The target is a Roadblock/LAMTOR2 domain-containing protein from Nitrososphaerota: MGESKDDFLESFCKGVLEKDHFIRFAGISNHFGHLIATAYRKDLVPLMTHEETARYAVQAAIRAATRETFETKIGELQFSISRYGRLVRATIPIKSSGKNKFLLLLSFDVDAEADSIINKKILPYIAENKDYFM

The starting design is a 68-residue minibinder: SLQELKDRKENLEEKLVLFSNIEHDDKYLSYFAGGSKKLQEEFKAEIRYAKRVIRPTIAYLDELIAQN

Here is the predicted structure of the unmutated complex.
């Protein structure tokens, strides 16, 4: 509990990578899409540059905001998954009292069962750390 | 609940302000567009679309809040 917010977020990203070996990248952005913590799988040659990943994070924040407009009618957005030919991406909003605090950005190997990994491993890990995101 | 509706509205209002600031921050957008004016305009268009969806949602939330 003595960690700064930035130290926690870095440790959290590393912890996400440890949950499943198919996870290539974990990043946390603020609600503007600014990446504030990142972790890459060991020995990974990233498919996207840092600048491309930062661009993706901004776009992910904008798209999440658009999707959140439906929550009053169909419930909270839990995550979204986009499948590409060479990898799978996911975006998971992290909220506190209706206020959007962060986005967790993930990428997976293309053959990963991303939905299952998120539901069984990542969402519980976020819930375990809920108080640090408040 | 009423508080949940108010929290959702506040979140969306904050995003309208944030996205308007980003839309008009040419340095910020140029950085993420890699200097491409075409990509910069695509970012702006995506932001404008998001705002077009968010504003009616806020109005709808106002109606729901007023009913409580």
């Amino acid at each position: 509990m003595g960690e700064s917010k930035d130290d926690f977020l870095e440790s959290f990203c590393k912890g996400v990578l440890e949950k499943d070996h198919f996870i290539r990248f974990a990043g946390i952005s603020n609600h503007f899409g600014h990446l504030i913590a990142t972790a890459y799988r060991k020995d990974l040659v990233p498919l996207m540059t840092h600048e491309e990943t930062a661009r993706y994070a901004v776009q992910a924040a904008i798209r999440a905001a658009t999707r959140e407009t439906f929550e009053t009618k169909i419930g909270e957005l839990q995550f979204s998954i986009s499948r590409y030919g060479r990898l799978v991406r996911a975006t998971i909003p992290i909220k506190s009292s209706g206020k959007n605090k962060f986005l967790l950005l993930l990428s997976f190997d293309v053959d990963a069962e991303a939905d299952s990994i998120i539901n069984k491993k990542i969402l519980p890990y976020i819930a375990e750390n809920k108080d640090y995101f408040m | 609940s009423l508080q949940e509706l108010k929290d959702r509205k506040e979140n969306l209002e904050e995003k309208l302000v944030l996205f308007s600031n980003i839309e008009h921050d040419d340095k910020y957008l140029s950085y993420f567009a890699g200097g491409s004016k075409k990509l910069q305009e695509e970012f702006k268009a995506e932001i404008r679309y998001a705002k077009r969806v968010i504003r009616p949602t806020i109005a709808y939330l106002d109606e729901l809040i007023a009913q409580n």

The site centres on a helical stretch of the target, where nonpolar V58, I62 and A65 lie among polar and charged residues such as R55, Q59, E68 and T69, and extends to a loop carrying H31, F32 and H34. All three binder helices touch this surface. Structures and binding effects alike are computed rather than measured, and may be mistaken. Each variant is built on the running best, initially the starting design, and compared with it.

## Variant 1: E14D and Y60Q

Once E14D and Y60Q are introduced, the predicted interaction persists essentially unaltered. Binder position 14, in helix 1, only grazes target K99 with either acid. In helix 3, glutamine gives up the tyrosine's packing against target K73. Neither change is kept.

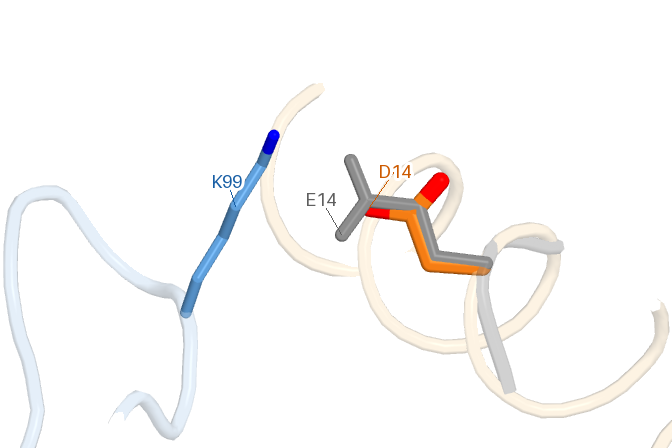
E14D near target K99, with the old side chain in gray, the new one in orange and target residues in blue. Dashes in these pictures mark polar contacts in a single prediction; the text follows the consensus of the predictions, so the two can differ.

## Variant 2: R8K

R8K leaves the design an equally good binder in prediction. The helix 1 arginine packs against target E71 and forms a salt bridge with it, whereas lysine pairs with both E71 and E76. Preserving the positive charge may be enough here. R8 stays.

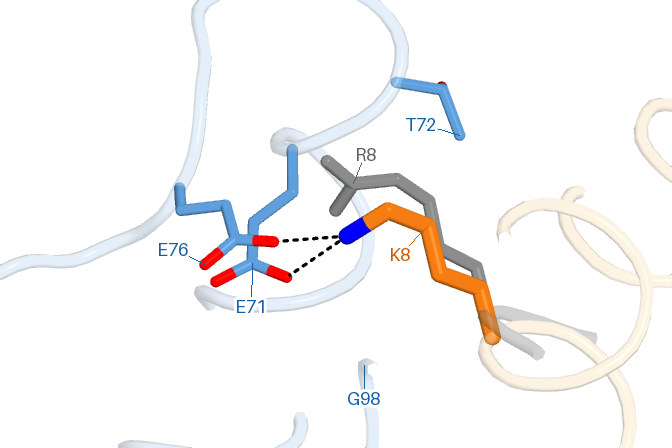
R8K with target E71, T72, E76 and G98.

## Variant 3: E46K

Against the running best, the E46K variant ties on predicted affinity. Reversing this helix 3 charge removes a salt bridge to target R63, and lysine only brushes target Q59 and I62. The bridge appears dispensable, but the change is not adopted.

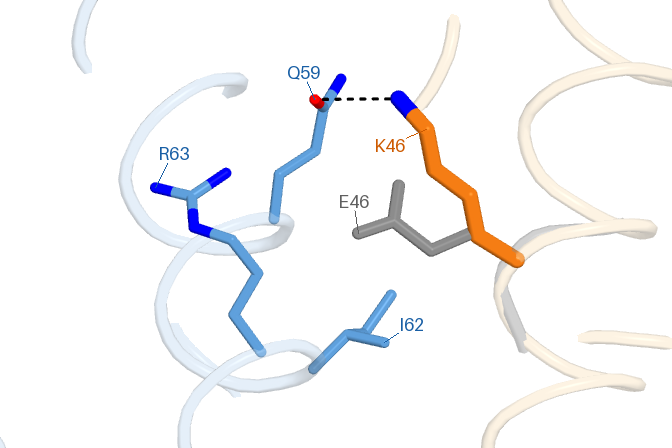
E46K with target Q59, I62 and R63.

## Variant 4: L12F and F32I

The complex formed with the binder bearing L12F and F32I is predicted to be tighter than with the running best. In helix 1, L12 scarcely reaches the target, while the larger phenylalanine lies against target E68 and T69. In helix 2, I32 retains contact with target V58 and adds a backbone hydrogen bond to R55. Either change could account for the gain, and both are carried forward.

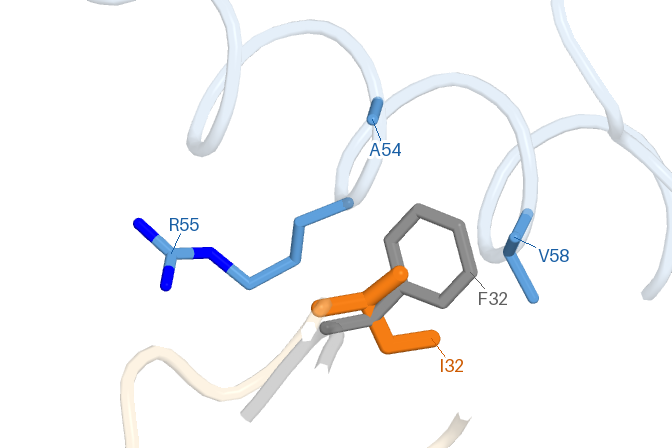
The binder's F32I change with target A54, R55 and V58.

## Variant 5: F19N

Once F19N is introduced, the predicted interaction weakens. F19, in helix 1, covers target I62 and A65, a nonpolar patch that a small polar amide would probably bury poorly. The variant cannot be placed reliably on the target, so its contacts are unknown. F19 is retained.

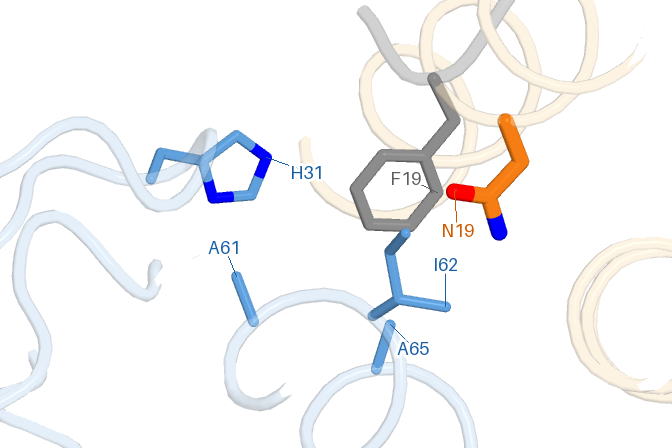
F19N with target H31, A61, I62 and A65.

## Variant 6: A50S

A50S leaves the binder about as strong as before in the model. The helix 3 alanine makes only marginal contact with target I62 and T66, and serine adds a hydrogen bond to T66. That bond may merely repay the cost of taking the hydroxyl out of water. A50 stays.

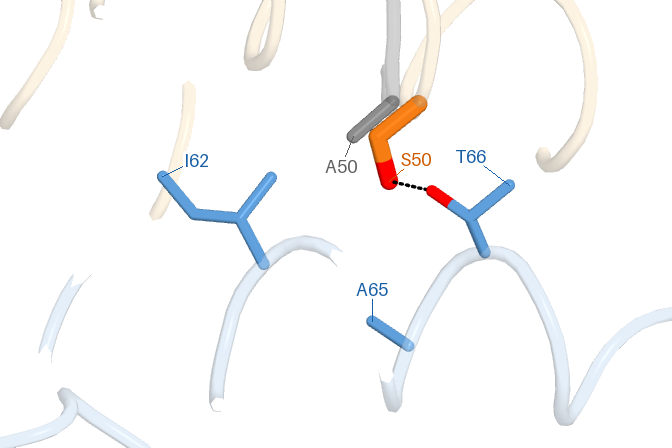
A50S with target I62, A65 and T66.

## Variant 7: I47L

Against the running best, the I47L variant ties on computed affinity. Both isomers rest against target I62 from helix 3, suggesting that this contact tolerates a shift in side-chain branching. The running best is unchanged.

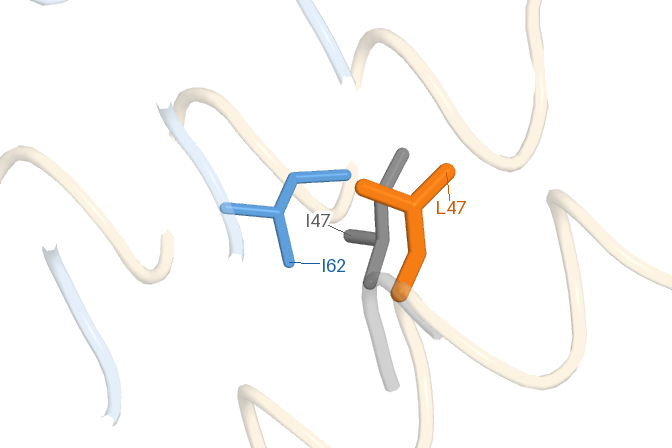
I47L beside target I62.

## Variant 8: E46R

The complex with the binder bearing E46R is expected to be no different in strength from the running best. Like lysine, arginine loses the salt bridge to target R63 and only skims Q59 and I62. Charge again seems to matter little at this position, and E46 remains.

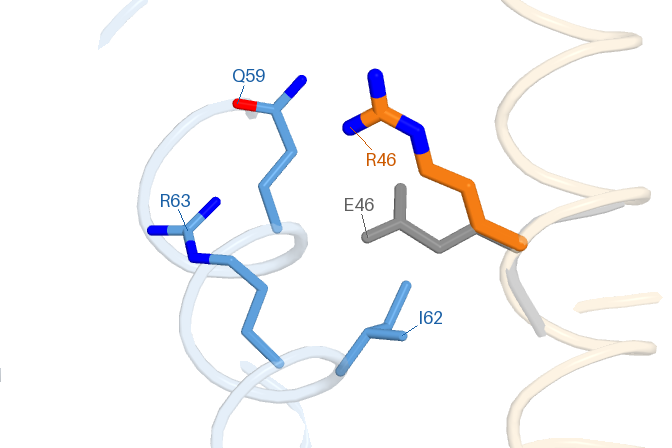
E46R with target Q59, I62 and R63.

## Variant 9: E4A

With E4A introduced, the modelled interaction holds steady. Neither residue makes a lasting target contact from this early turn of helix 1. E4 lies near the like-charged target E76 in the starting design, but any repulsion is apparently minor. The change is set aside.

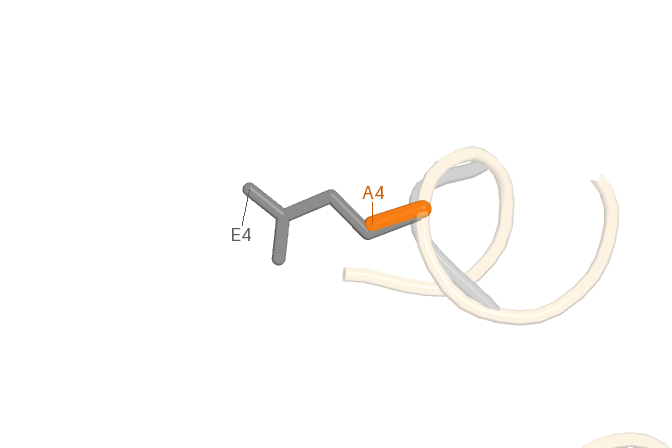
E4A, with no target residue close enough to be drawn.

## Variant 10: L39F

L39F yields what is expected to be an equally good binder. The ring packs against target R55, which the helix 3 leucine hardly reaches. Elsewhere, binder K15 loses its salt bridge to target E68 and binder Y28 loses its hold on target H34, possibly cancelling the gain. L39 stays.

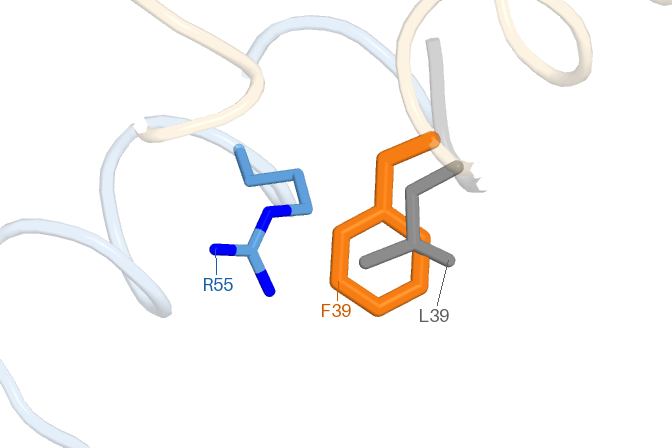
L39F beside target R55.

## Variant 11: E46V and I47F

Against the running best, the variant with E46V and I47F loses on predicted affinity. Both original residues contact target I62, and E46 also pairs with target R63. No dependable bound arrangement emerges for their replacements. Since position 46 tolerates lysine and arginine, crowding by the ring at 47 is plausible, although valine's poor fit to helices could also contribute. Both are dropped.

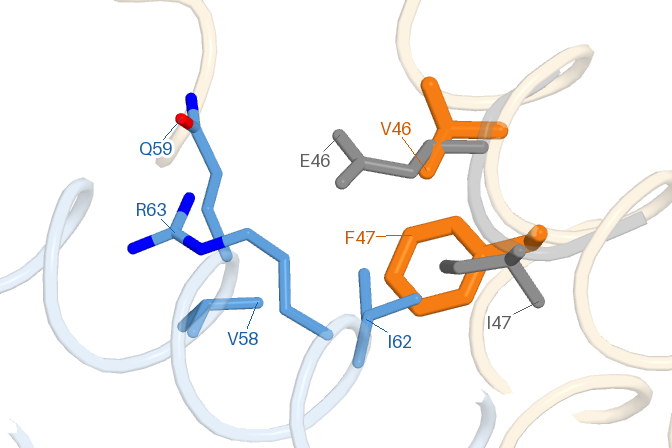
E46V and I47F with target V58, Q59, I62 and R63.

## Variant 12: E46N and V53E

The complex with the binder bearing E46N and V53E is predicted to be about as tight as with the running best. Asparagine forfeits the bridge to target R63. Further along helix 3, glutamate lies against target T69 as valine does, perhaps through its methylene groups. Neither change is kept.

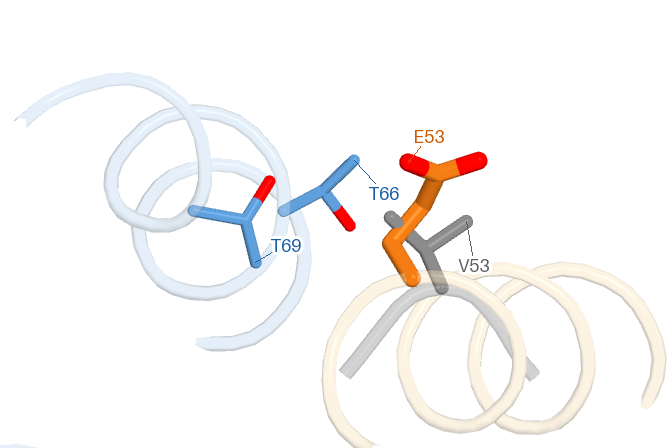
V53E with target T66 and T69.

## Variant 13: Y31A and F43H

Once Y31A and F43H are introduced, the predicted interaction weakens sharply. Beforehand, Y31 in helix 2 lightly touches target E51, while F43 in helix 3 spans target R55, V58 and Q59. The variant has no trustworthy placement on the target. Losing nonpolar bulk at both positions might disturb the interface or the binder's fold, but the pair does not separate the two changes. Both are rejected.

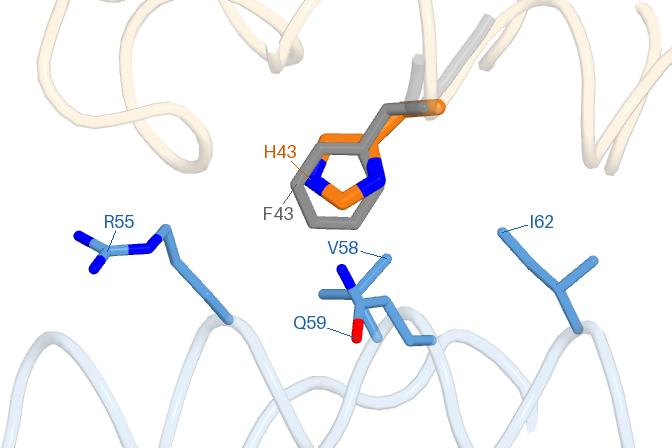
F43H with target R55, V58, Q59 and I62.

## Variant 14: D7S

D7S leaves predicted binding about where it was. The helix 1 aspartate has no stable partner on the target, whereas serine forms a hydrogen bond to the backbone of target G98. Water may compete well for this loop contact. D7 remains.

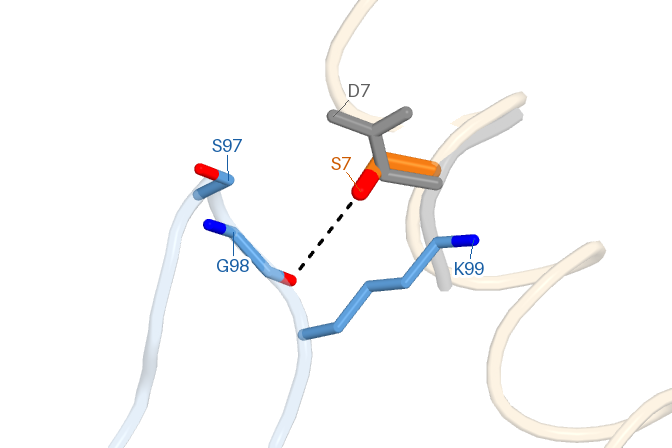
D7S with target S97, G98 and K99.

## Variant 15: I32Q

Against the running best, the I32Q variant loses on computed affinity. Glutamine still touches target V58, but the backbone hydrogen bond to R55 disappears, as do the contacts of binder Y28 with target H34. A branched nonpolar residue probably seats helix 2 better than a flexible polar one. I32 is retained.

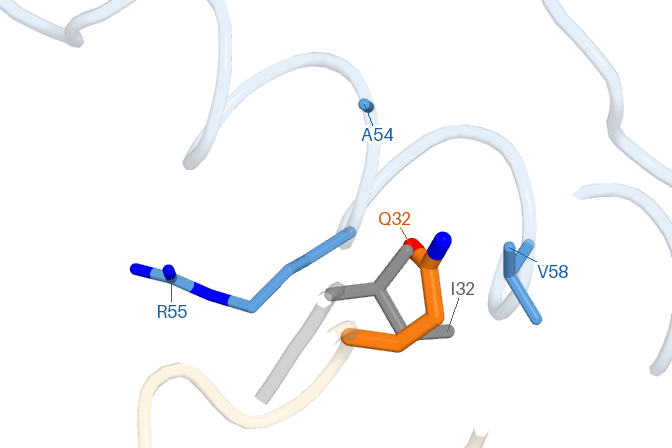
I32Q with target A54, R55 and V58.

## Variant 16: F12Y and Y60Q

The complex with the binder bearing F12Y and Y60Q is expected to be looser than with the running best. Y12 preserves the packing against target E68 and T69 and adds a hydrogen bond to the E68 backbone, while Q60 surrenders most of Y60's contact with target T72 and K73. The earlier tolerance of Y60Q hints that the new hydroxyl is costly, but that comparison involves another background and partner change. Neither is kept.

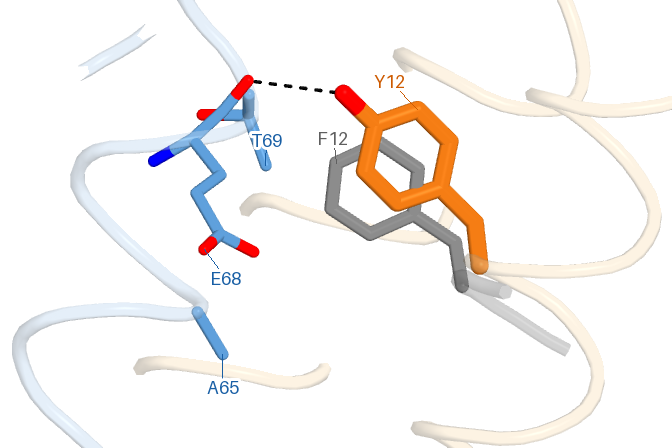
F12Y with target A65, E68 and T69.

## Variant 17: L18G

Once L18G is introduced, the predicted interaction strengthens. Leucine rests on target H31 and F32, whereas glycine barely reaches F32. Its helix 1 neighbours gain contacts, however: binder K15 meets target H31, and binder F19 extends to target F32 and A61. Removing the side chain may let the helix settle closer, outweighing glycine's usual cost to helix stability and some lost contacts of binder Y28 and E46. L18G is carried forward.

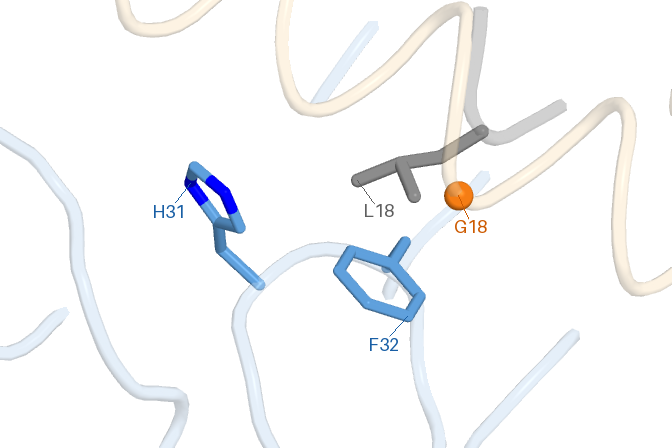
L18G with target H31 and F32.

## Variant 18: F43H

F43H alone leaves an equally good binder in prediction. Histidine keeps the contact with target R55 but not those with V58 and Q59, and binder N11 gains a hydrogen bond to target K101. This points to Y31A, or the combination, behind the loss in variant 13, although the background now includes L18G. The change is not adopted.

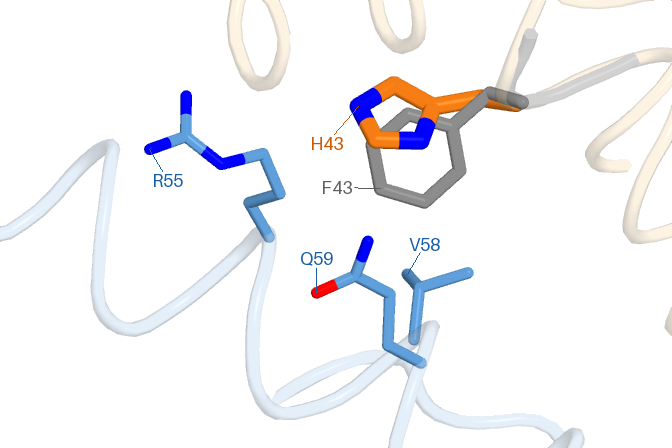
F43H with target R55, V58 and Q59.

## Variant 19: F43L

Against the running best, the F43L variant wins on predicted affinity by a wide margin. Leucine holds target R55 and Q59 while releasing V58. Binder E46 gains a hydrogen bond to target Q59 and binder N11 engages target K101, though binder E10 loses its salt bridge to target K99. A smaller aliphatic side chain may seat helix 3 better than either ring, but the contacts do not fully explain so large a gain. F43L is kept.

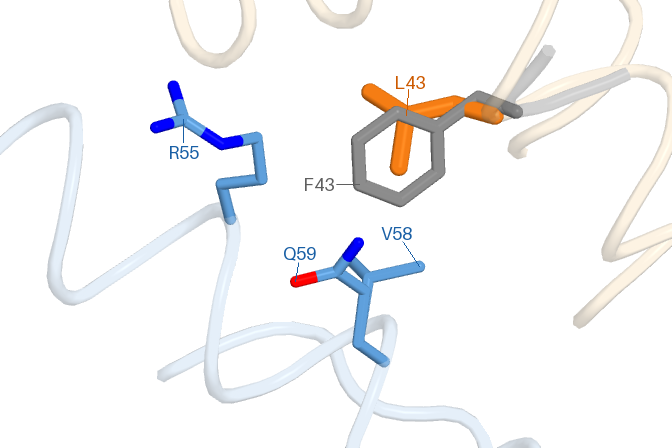
F43L with target R55, V58 and Q59.

## The final design

The best design overall carries L12F, L18G, F32I and F43L, and is predicted to bind far better than the start: SLQELKDRKENFEEKLVGFSNIEHDDKYLSYIAGGSKKLQEELKAEIRYAKRVIRPTIAYLDELIAQN

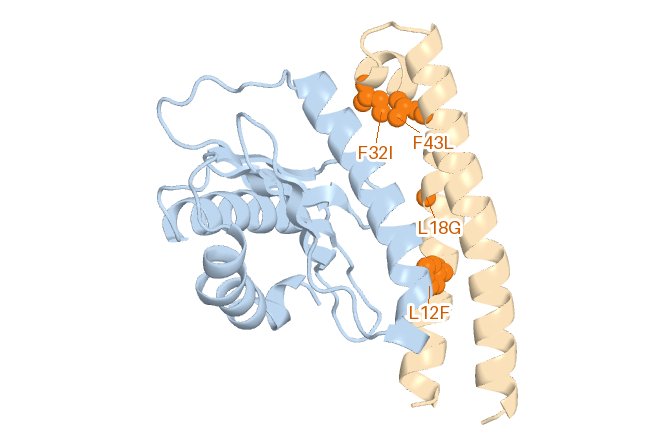
The final complex, with the target in pale blue, the binder in pale orange and side chains that differ from the start as orange spheres.

The predictions favor a binder that lays well-sized nonpolar side chains along the target's helical face. On helix 1, this means phenylalanine at 19 over target F32, A61, I62 and A65, with glycine at 18 leaving room beside the loop. They also favor phenylalanine at 12 against target E68 and T69 together with isoleucine at 32 against A54, R55 and V58, and leucine rather than a ring at 43 against R55 and Q59. Binder R8 and K15 complement target E71 and E68, while added hydrogen bonds at binder positions 7 and 50 and charge reversal at 46 make little computed difference.

The predictions argue against polar amides at binder positions 19 and 32. They also disfavor Y31A with F43H, E46V with I47F, and F12Y with Y60Q, although each of these warnings applies to the pair.